Engineer: The target is a ribbon-helix-helix protein of the CopG domain-containing type, with this sequence: MAIKVPKGAGSKLGRTETVSIRLDPRLNYLCELAARSQRRTKSSFIESMLAEQIQTLVINKWREPGYGDPSTFGDAAETLWHVRESQRLVSLALIAPELMTFEEQHVWALIEENGYFWLGRWEKERWKFSTDLGSIVRDRVDECWDDLLAVAVGEKSADVLPKVTEKSGKPEHKRDIDDEIPF

The starting design is a 71-residue minibinder: SMTIKERLQLLAEELLQELKDLIEETEEKDEEFFDDAEDIVTKIKSVGELSGDFENYEEGAKLVKKIKAAQ

Predicted complex (target, then binder):
């Protein structure tokens, strides 16, 4: 009489995501055996191997003055990860733009070209802004995120995006020094 | 070796020094001074949002706040 084997318990704790992948049958079998040798599930073993590889895999081969070691994806994790997709795109574009997909590049181009998303200054009724790393106004990107996505895929005209006005040149986002820092 | 986070912290330190230089170089703290100073502080905050380290932002914001209070 065959004993019914309980299926593995799924847990919703810890916000995990399921990914379906196709593995070479030989590799899949070896992963199973390796997991058994460590007394863990195949999924737990695979996740552990990916986490280890992420800590060593180079994200940016950019040469630095002073010749420091290149950064890894593990080093960049806290900088690149955000709960909001809008913030993930901004961070990726500022830190490792070569990793953007074509669709992400299109969204980023809309952000780069529109002075509403950047710190700037009025010079004789013309909004002058720079796109350096510190000048991005992340709150305004969040405000416009749905419209940015819709414009990027052609569902809306870019005219739906805000424009800098004479009275609103500087961002009016929630960064108020007096509110954030006590005397 | 310098990680991305360490590079961002260095940038925030450089911006904080720019703020301190602006404070020292400006005799009369008029509206233009405060616009410039607050722009620098906002840039330091933006760098902190990337790095997760807000120490330089908090220091810069306190400097500007103290100057505002003294006016």
């Amino acid at each position: 009489m065959a004993i019914k084997v309980p299926k593995g318990a799924g847990s919703k704790l810890g916000r995990t995501e399921t990914v379906s992948i196709r593995l070479d049958p030989r590799l899949n079998y070896l992963c199973e055996l390796a997991a058994r040798s460590q007394r863990r599930t195949k999924s737990s073993f695979i996740e552990s191997m990916l986490a280890e590889q992420i800590q060593t895999l180079v994200i940016n081969k950019w040469r630095e003055p002073g010749y420091g070691d290149p950064s890894t994806f593990g080093d960049a994790a806290e900088t690149l990860w955000h709960v909001r997709e809008s913030q993930r795109l901004v961070s990726l574009a500022l830190i490792a733009p070569e990793l953007m997909t074509f669709e992400e590049q299109h969204v980023w181009a809309l952000i780069e070209e529109n002075g509403y998303f950047w710190l700037g200054r009025w010079e004789k009724e013309r909004w002058k802004f720079s796109t350096d790393l510190g000048s991005i106004v992340r709150d305004r990107v969040d405000e416009c995120w749905d419209d940015l996505l819709a414009v990027a895929v052609g569902e809306k005209s870019a005219d739906v995006l805000p424009k800098v006005t004479e009275k609103s040149g500087k961002p009016e986002h929630k960064r108020d020094i007096d509110d954030e820092i006590p005397f | 070796s310098m990680t991305i986070k360490e590079r961002l912290q260095l940038l925030a330190e450089e911006l904080l020094q720019e703020l301190k230089d602006l404070i020292e170089e400006t005799e009369e703290k008029d509206e233009e001074f405060f616009d410039d100073a607050e722009d620098i502080v906002t840039k330091i905050k933006s760098v902190g949002e990337l790095s997760g380290d807000f120490e330089n932002y908090e220091e810069g914001a306190k400097l500007v706040k103290k100057i505002k209070a003294a006016q």

Where do they meet?

Analyst: Binder helix 2 lies against target Leu119 and the stretch from Leu133 to Arg138. Helix 1 reaches target Ser71, Glu78 and Ile95, while helix 3 meets the target's tail around Ile181. All structures and binding outcomes here are computed, with no experimental backing.

Engineer: Take Lys43→Thr in helix 2, where the lysine rests against target Leu119 and Gly134. Would this variant bind less well than the starting design?

Analyst: Yes, it is predicted to bind less well. No reliable bound arrangement emerges, so I can only infer that threonine is too short to replace the lysine's long hydrocarbon stem.

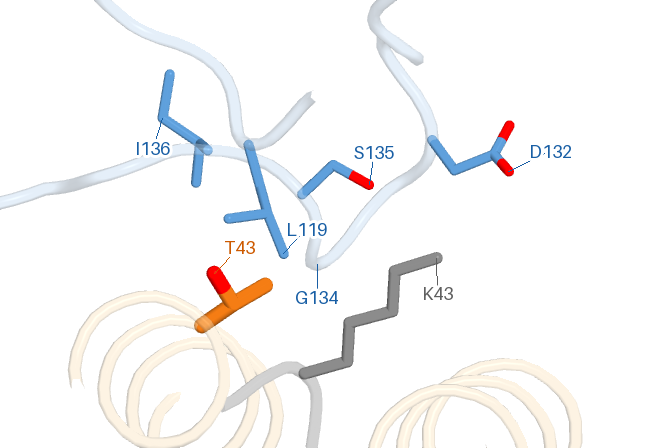
Lys43→Thr near target Leu119 and Gly134, with the old side chain gray, the new one orange and target residues blue. In every panel, a dashed line is a polar contact in that particular model; the discussion ignores those that don't recur across predictions.

Engineer: In Ile4→Tyr + Lys45→Ile, the helix 1 isoleucine touches target Ser71, Ala76, Thr79 and Ile95, and the helix 2 lysine forms a salt bridge with target Glu180. Might this variant bind more poorly?

Analyst: Yes, poorer binding is expected, and the binder's placement becomes uncertain. Tyrosine may crowd its neighbors, and isoleucine cannot pair with a charge, but neither replacement can be blamed alone.

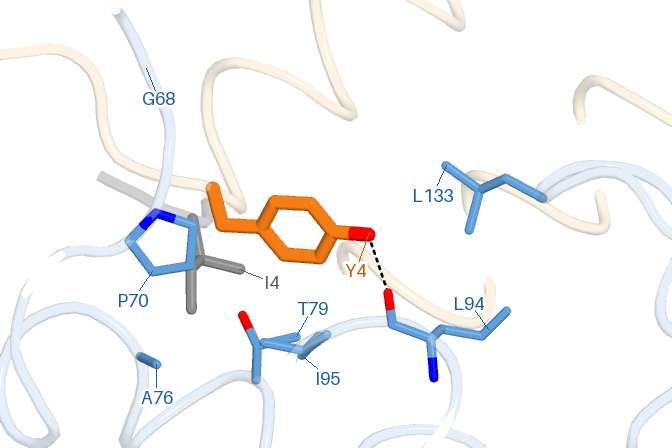
Ile4→Tyr among target Ala76, Thr79 and Ile95.

Engineer: Ala61→Leu enlarges a helix 3 residue that sits against target Ile181. Good idea or bad idea for binding?

Analyst: Neither, really. Predicted binding holds steady. Leucine meets target Ile177 instead, apparently trading one hydrophobic contact for another.

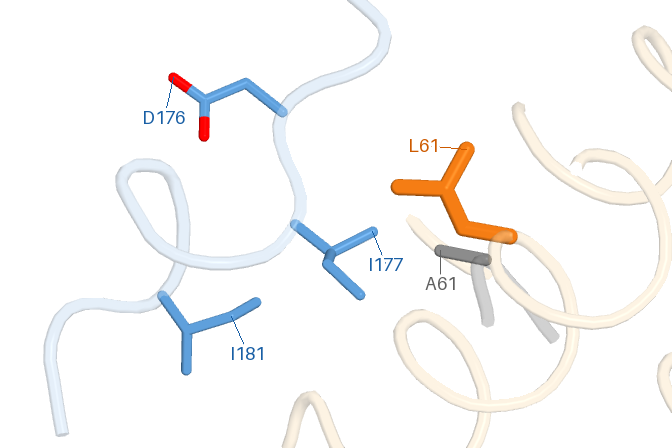
Ala61→Leu beside target Ile177 and Ile181.

Engineer: Asp35→Asn + Leu50→Ile changes helix 2. The aspartate grazes target Lys170. The leucine nestles among target Thr79, Ser91, Leu94, Leu133 and Arg138, its backbone hydrogen-bonded to that threonine. Does the pair hurt binding?

Analyst: Yes, it is predicted to hurt, leaving no dependable model of the complex. Isoleucine branches closer to the backbone and may fit the leucine's pocket badly, though the other replacement could contribute.

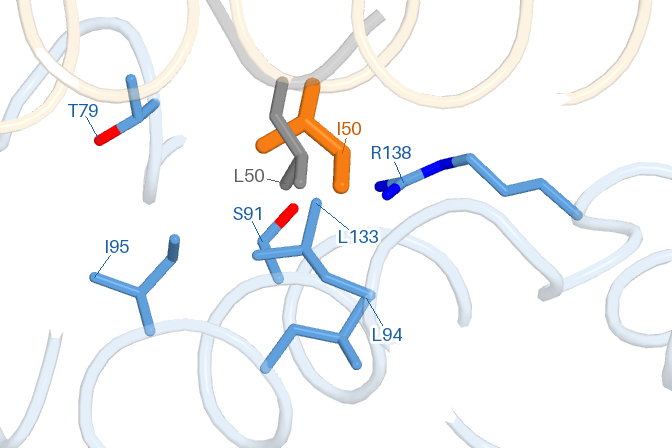
Leu50→Ile among target Thr79, Ser91, Leu94 and Leu133.

Engineer: Binder Ser1, at the N-terminus, touches target Asp69, and Glu49 in helix 2 forms a salt bridge with target Arg138. I'm curious whether Ser1→Gly + Glu49→Gln holds the target more firmly.

Analyst: No, about as firmly in the prediction. Glycine only brushes target Gly68 and Asp69. Glutamine loses the salt bridge but still leans on the arginine, and binder Leu50 gains contact with target Ile95. The charge pair seems dispensable here.

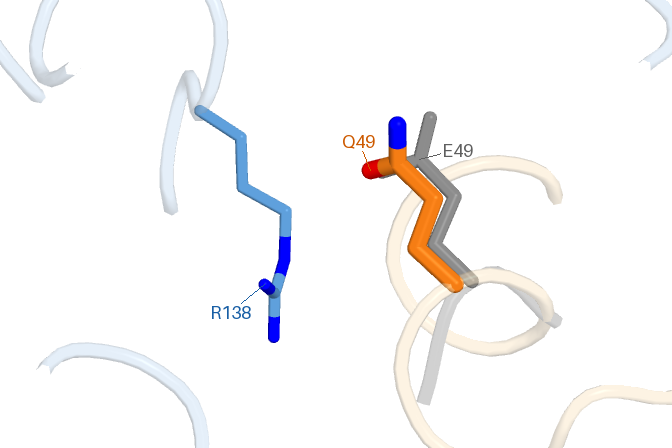
Glu49→Gln beside target Arg138.

Engineer: Val47→Leu lengthens a helix 2 residue that scarcely reaches target Leu133 and Gly134. Would it bind less well?

Analyst: No, it should bind about as well. Leucine settles against both, and binder Thr42 gains a hydrogen bond to target His173. However, binder Leu8 and Leu50 lose contact with target Leu133, so the changes may cancel.

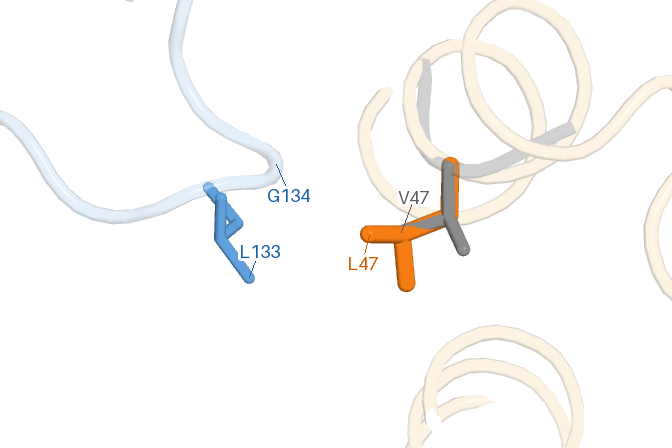
Val47→Leu beside target Leu133 and Gly134.

Engineer: Thr42 in helix 2 rests on target Leu119. Might Thr42→Tyr be expected to bind more poorly than the starting design?

Analyst: No, it is predicted to bind far better, and it becomes the best design so far. Tyrosine keeps that contact and adds target Val137, Pro171 and His173. Its broad ring probably fills a space that threonine cannot span.

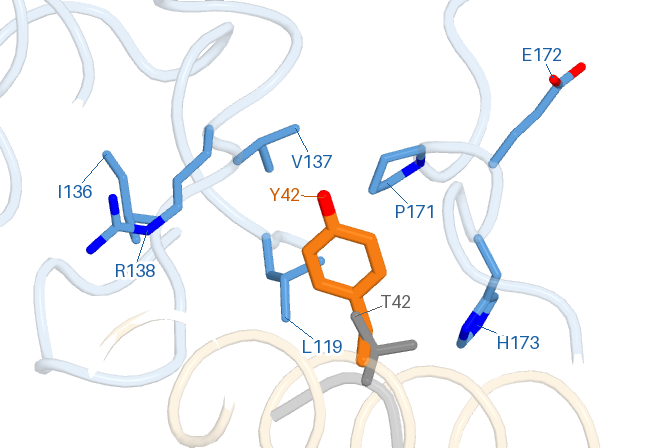
Thr42→Tyr among target Leu119, Val137, Pro171 and His173.

Engineer: Building on that, Ser46→Asn. This helix 2 serine touches target Gly134 and hydrogen-bonds to the target backbone there and at Ile136. Good idea or bad?

Analyst: Good idea: predicted affinity rises, and the replacement is carried forward. Asparagine preserves those bonds and also presses against target Ile136. Its longer polar side chain may fit the loop more snugly.

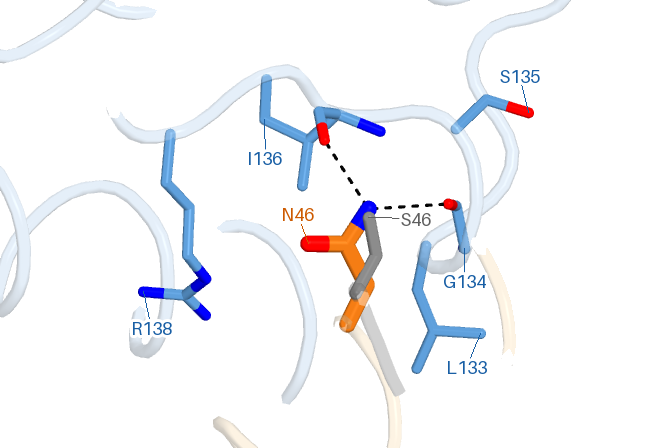
Ser46→Asn beside target Gly134 and Ile136.

Engineer: Leu11→Lys puts a charge in helix 1, where the leucine just skims target Leu133. Does it hurt binding?

Analyst: No, computed binding is essentially unchanged. Lysine makes no lasting target contact, suggesting a peripheral position. Binder Arg7 picks up target Trp62, and binder Lys62 target Phe183, without evident benefit.

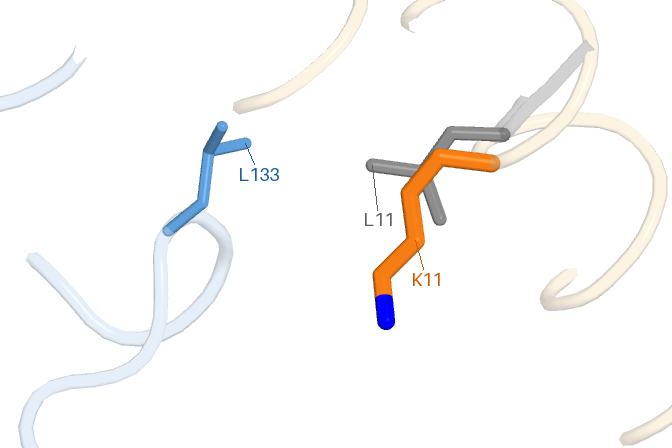
Leu11→Lys near target Leu133.

Engineer: Binder Lys45 still pairs with target Glu180. Does Lys45→Tyr leave the target bound more firmly than the best design so far does?

Analyst: No, just as firmly, as modelled. Tyrosine lies against target Arg175, and binder Asp35 meets target Lys170, perhaps offsetting the lost salt bridge.

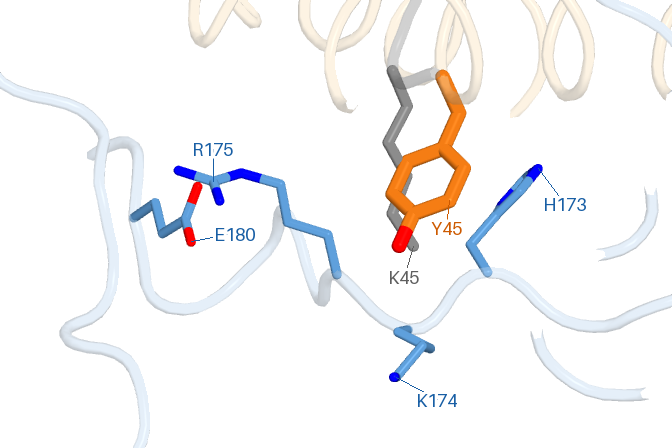
Lys45→Tyr near target Arg175 and Glu180.

Engineer: In the best design so far, Arg7 of helix 1 touches target Tyr67. Would Arg7→Val bind less well?

Analyst: No, about as well, by prediction. Valine touches target Trp62 and Tyr67, while binder Val41 gains target Ile177 and binder Leu50 gains target Leu94. The contacts don't explain why nothing improves.

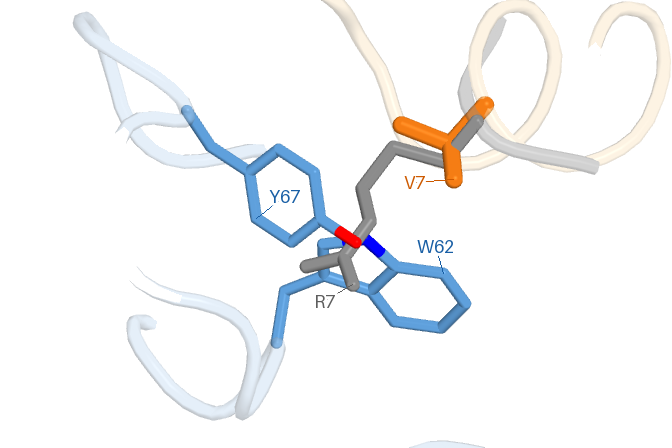
Arg7→Val beside target Trp62 and Tyr67.

Engineer: Tyr42→Gln removes the ring lying against target Leu119, Val137, Pro171 and His173. Might binding be poorer?

Analyst: Yes, poorer binding is expected. Glutamine retains only target Leu119, which suggests that a flexible polar chain cannot stand in for the aromatic surface.

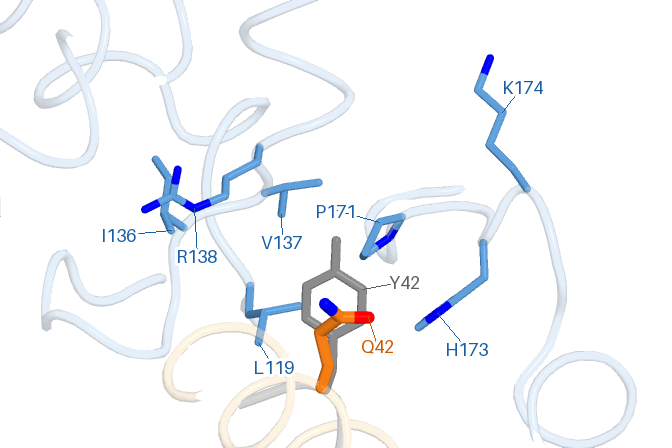
Tyr42→Gln among target Leu119, Val137, Pro171 and His173.

Engineer: Asp36→Glu lengthens the helix 2 residue that forms a salt bridge with target Arg121. Good or bad for binding?

Analyst: Neither; modelled binding stays level. Glutamate has no persistent target contact despite keeping the charge, so that bridge probably contributes little.

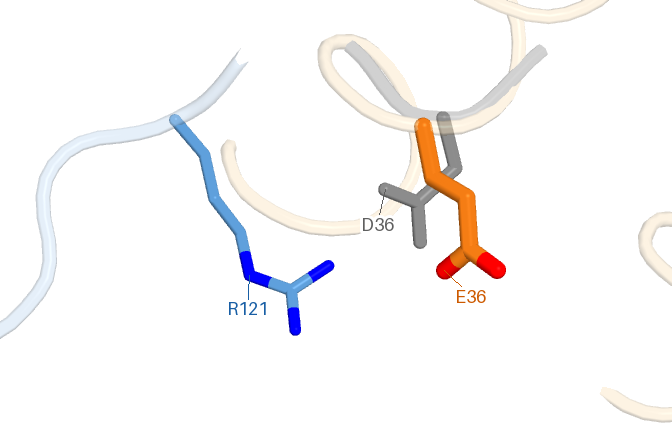
Asp36→Glu near target Arg121.

Engineer: In Ser51→Lys + Ile67→Val, the helix 2 serine grazes target Glu78, and the helix 3 isoleucine has no regular target partner. Does this pair hurt?

Analyst: No, it helps predicted binding, and both replacements are kept. Lysine only brushes target Glu78 and Thr79, and valine still lacks a partner. Attraction between lysine and the glutamate is plausible, but these contacts neither explain the gain nor show which replacement earns it.

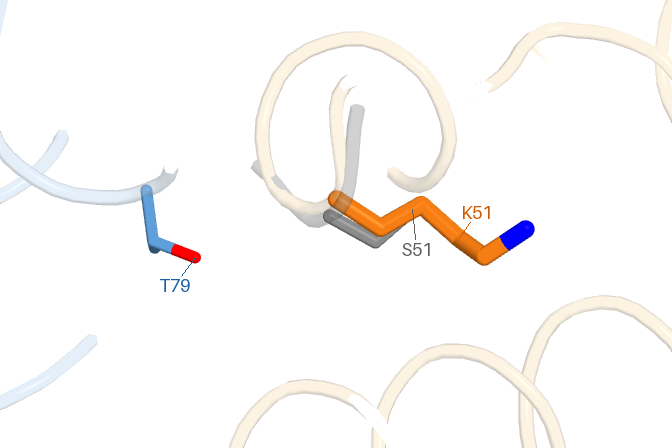
Ser51→Lys near target Thr79.

Engineer: Consider Tyr42→Val + Lys65→Glu. The tyrosine spans target Leu119, Val137, Pro171 and His173, and the helix 3 lysine hydrogen-bonds to the backbone of target Asp178. I'm curious whether the target is held more firmly.

Analyst: No, far less firmly in the prediction. Valine keeps only target Leu119, and glutamate loses the hydrogen bond, merely skimming target Arg175. Binder Val64 also loses target Ile177, although binder Glu38 and Asp39 gain target His173 and Leu119, respectively. Losing the ring and placing a negative charge by the acidic tail could both matter.

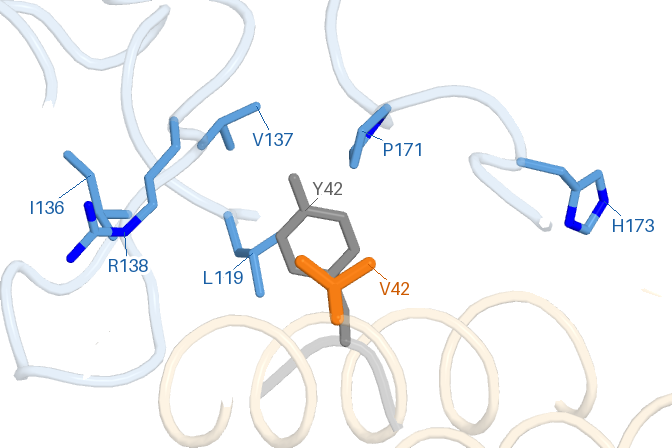
Tyr42→Val among target Leu119, Val137, Pro171 and His173.

Engineer: Binder Asn46 hydrogen-bonds to the backbone of target Gly134 and Ile136. Would Asn46→Thr bind less well?

Analyst: Yes, weaker binding is predicted. Threonine still touches target Gly134 but loses the bonds. Binder Glu49 gains a salt bridge with target Arg138, while binder Leu50 loses target Ile95. Since serine manages those bonds with a hydroxyl, threonine's extra methyl group may prevent a suitable orientation.

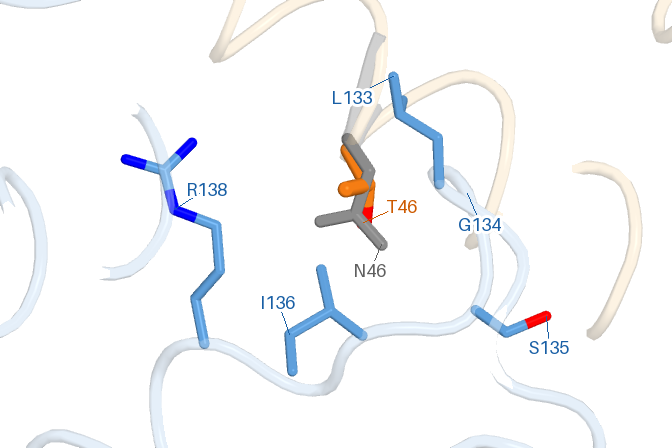
Asn46→Thr beside target Gly134 and Ile136.

Engineer: Which design is best overall?

Analyst: The one carrying Thr42→Tyr + Ser46→Asn + Ser51→Lys + Ile67→Val. It has a confidently modelled interface and is predicted to bind far better than the start. Its sequence is: SMTIKERLQLLAEELLQELKDLIEETEEKDEEFFDDAEDIVYKIKNVGELKGDFENYEEGAKLVKKVKAAQ

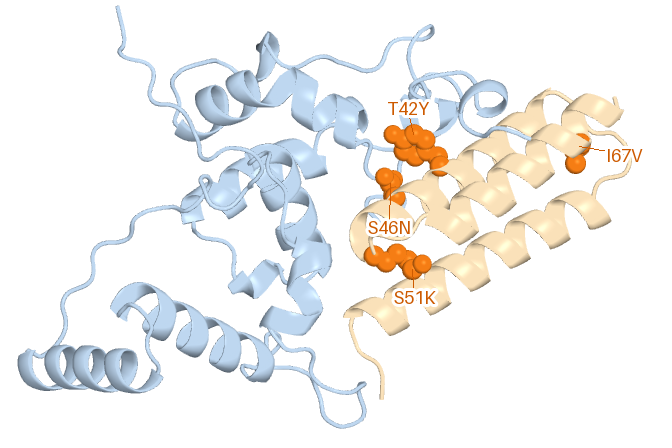
The final complex, with the target pale blue, the binder pale orange and side chains that differ from the start as orange spheres.

Engineer: What does this target want from a binder?

Analyst: The predictions favor an interface centered on binder helix 2. Position 42 does best with tyrosine, whose ring reaches target Leu119, Val137, Pro171 and His173. Position 46 suits a polar side chain that bonds to the target backbone at Gly134 and Ile136, with asparagine ahead of serine. Position 43 prefers its long lysine to threonine.

Paired replacements give weaker support for keeping the binder's hydrophobic Ile4 and Leu50, retaining its positive Lys65 by the acidic tail, and adopting Lys51 with Val67. The salt bridges at binder positions 36, 45 and 49 each look replaceable, and new hydrophobic contacts at 7, 47 and 61 bring no predicted gain. Above all, the predictions argue against giving up the ring at 42 or putting threonine at 43 or 46.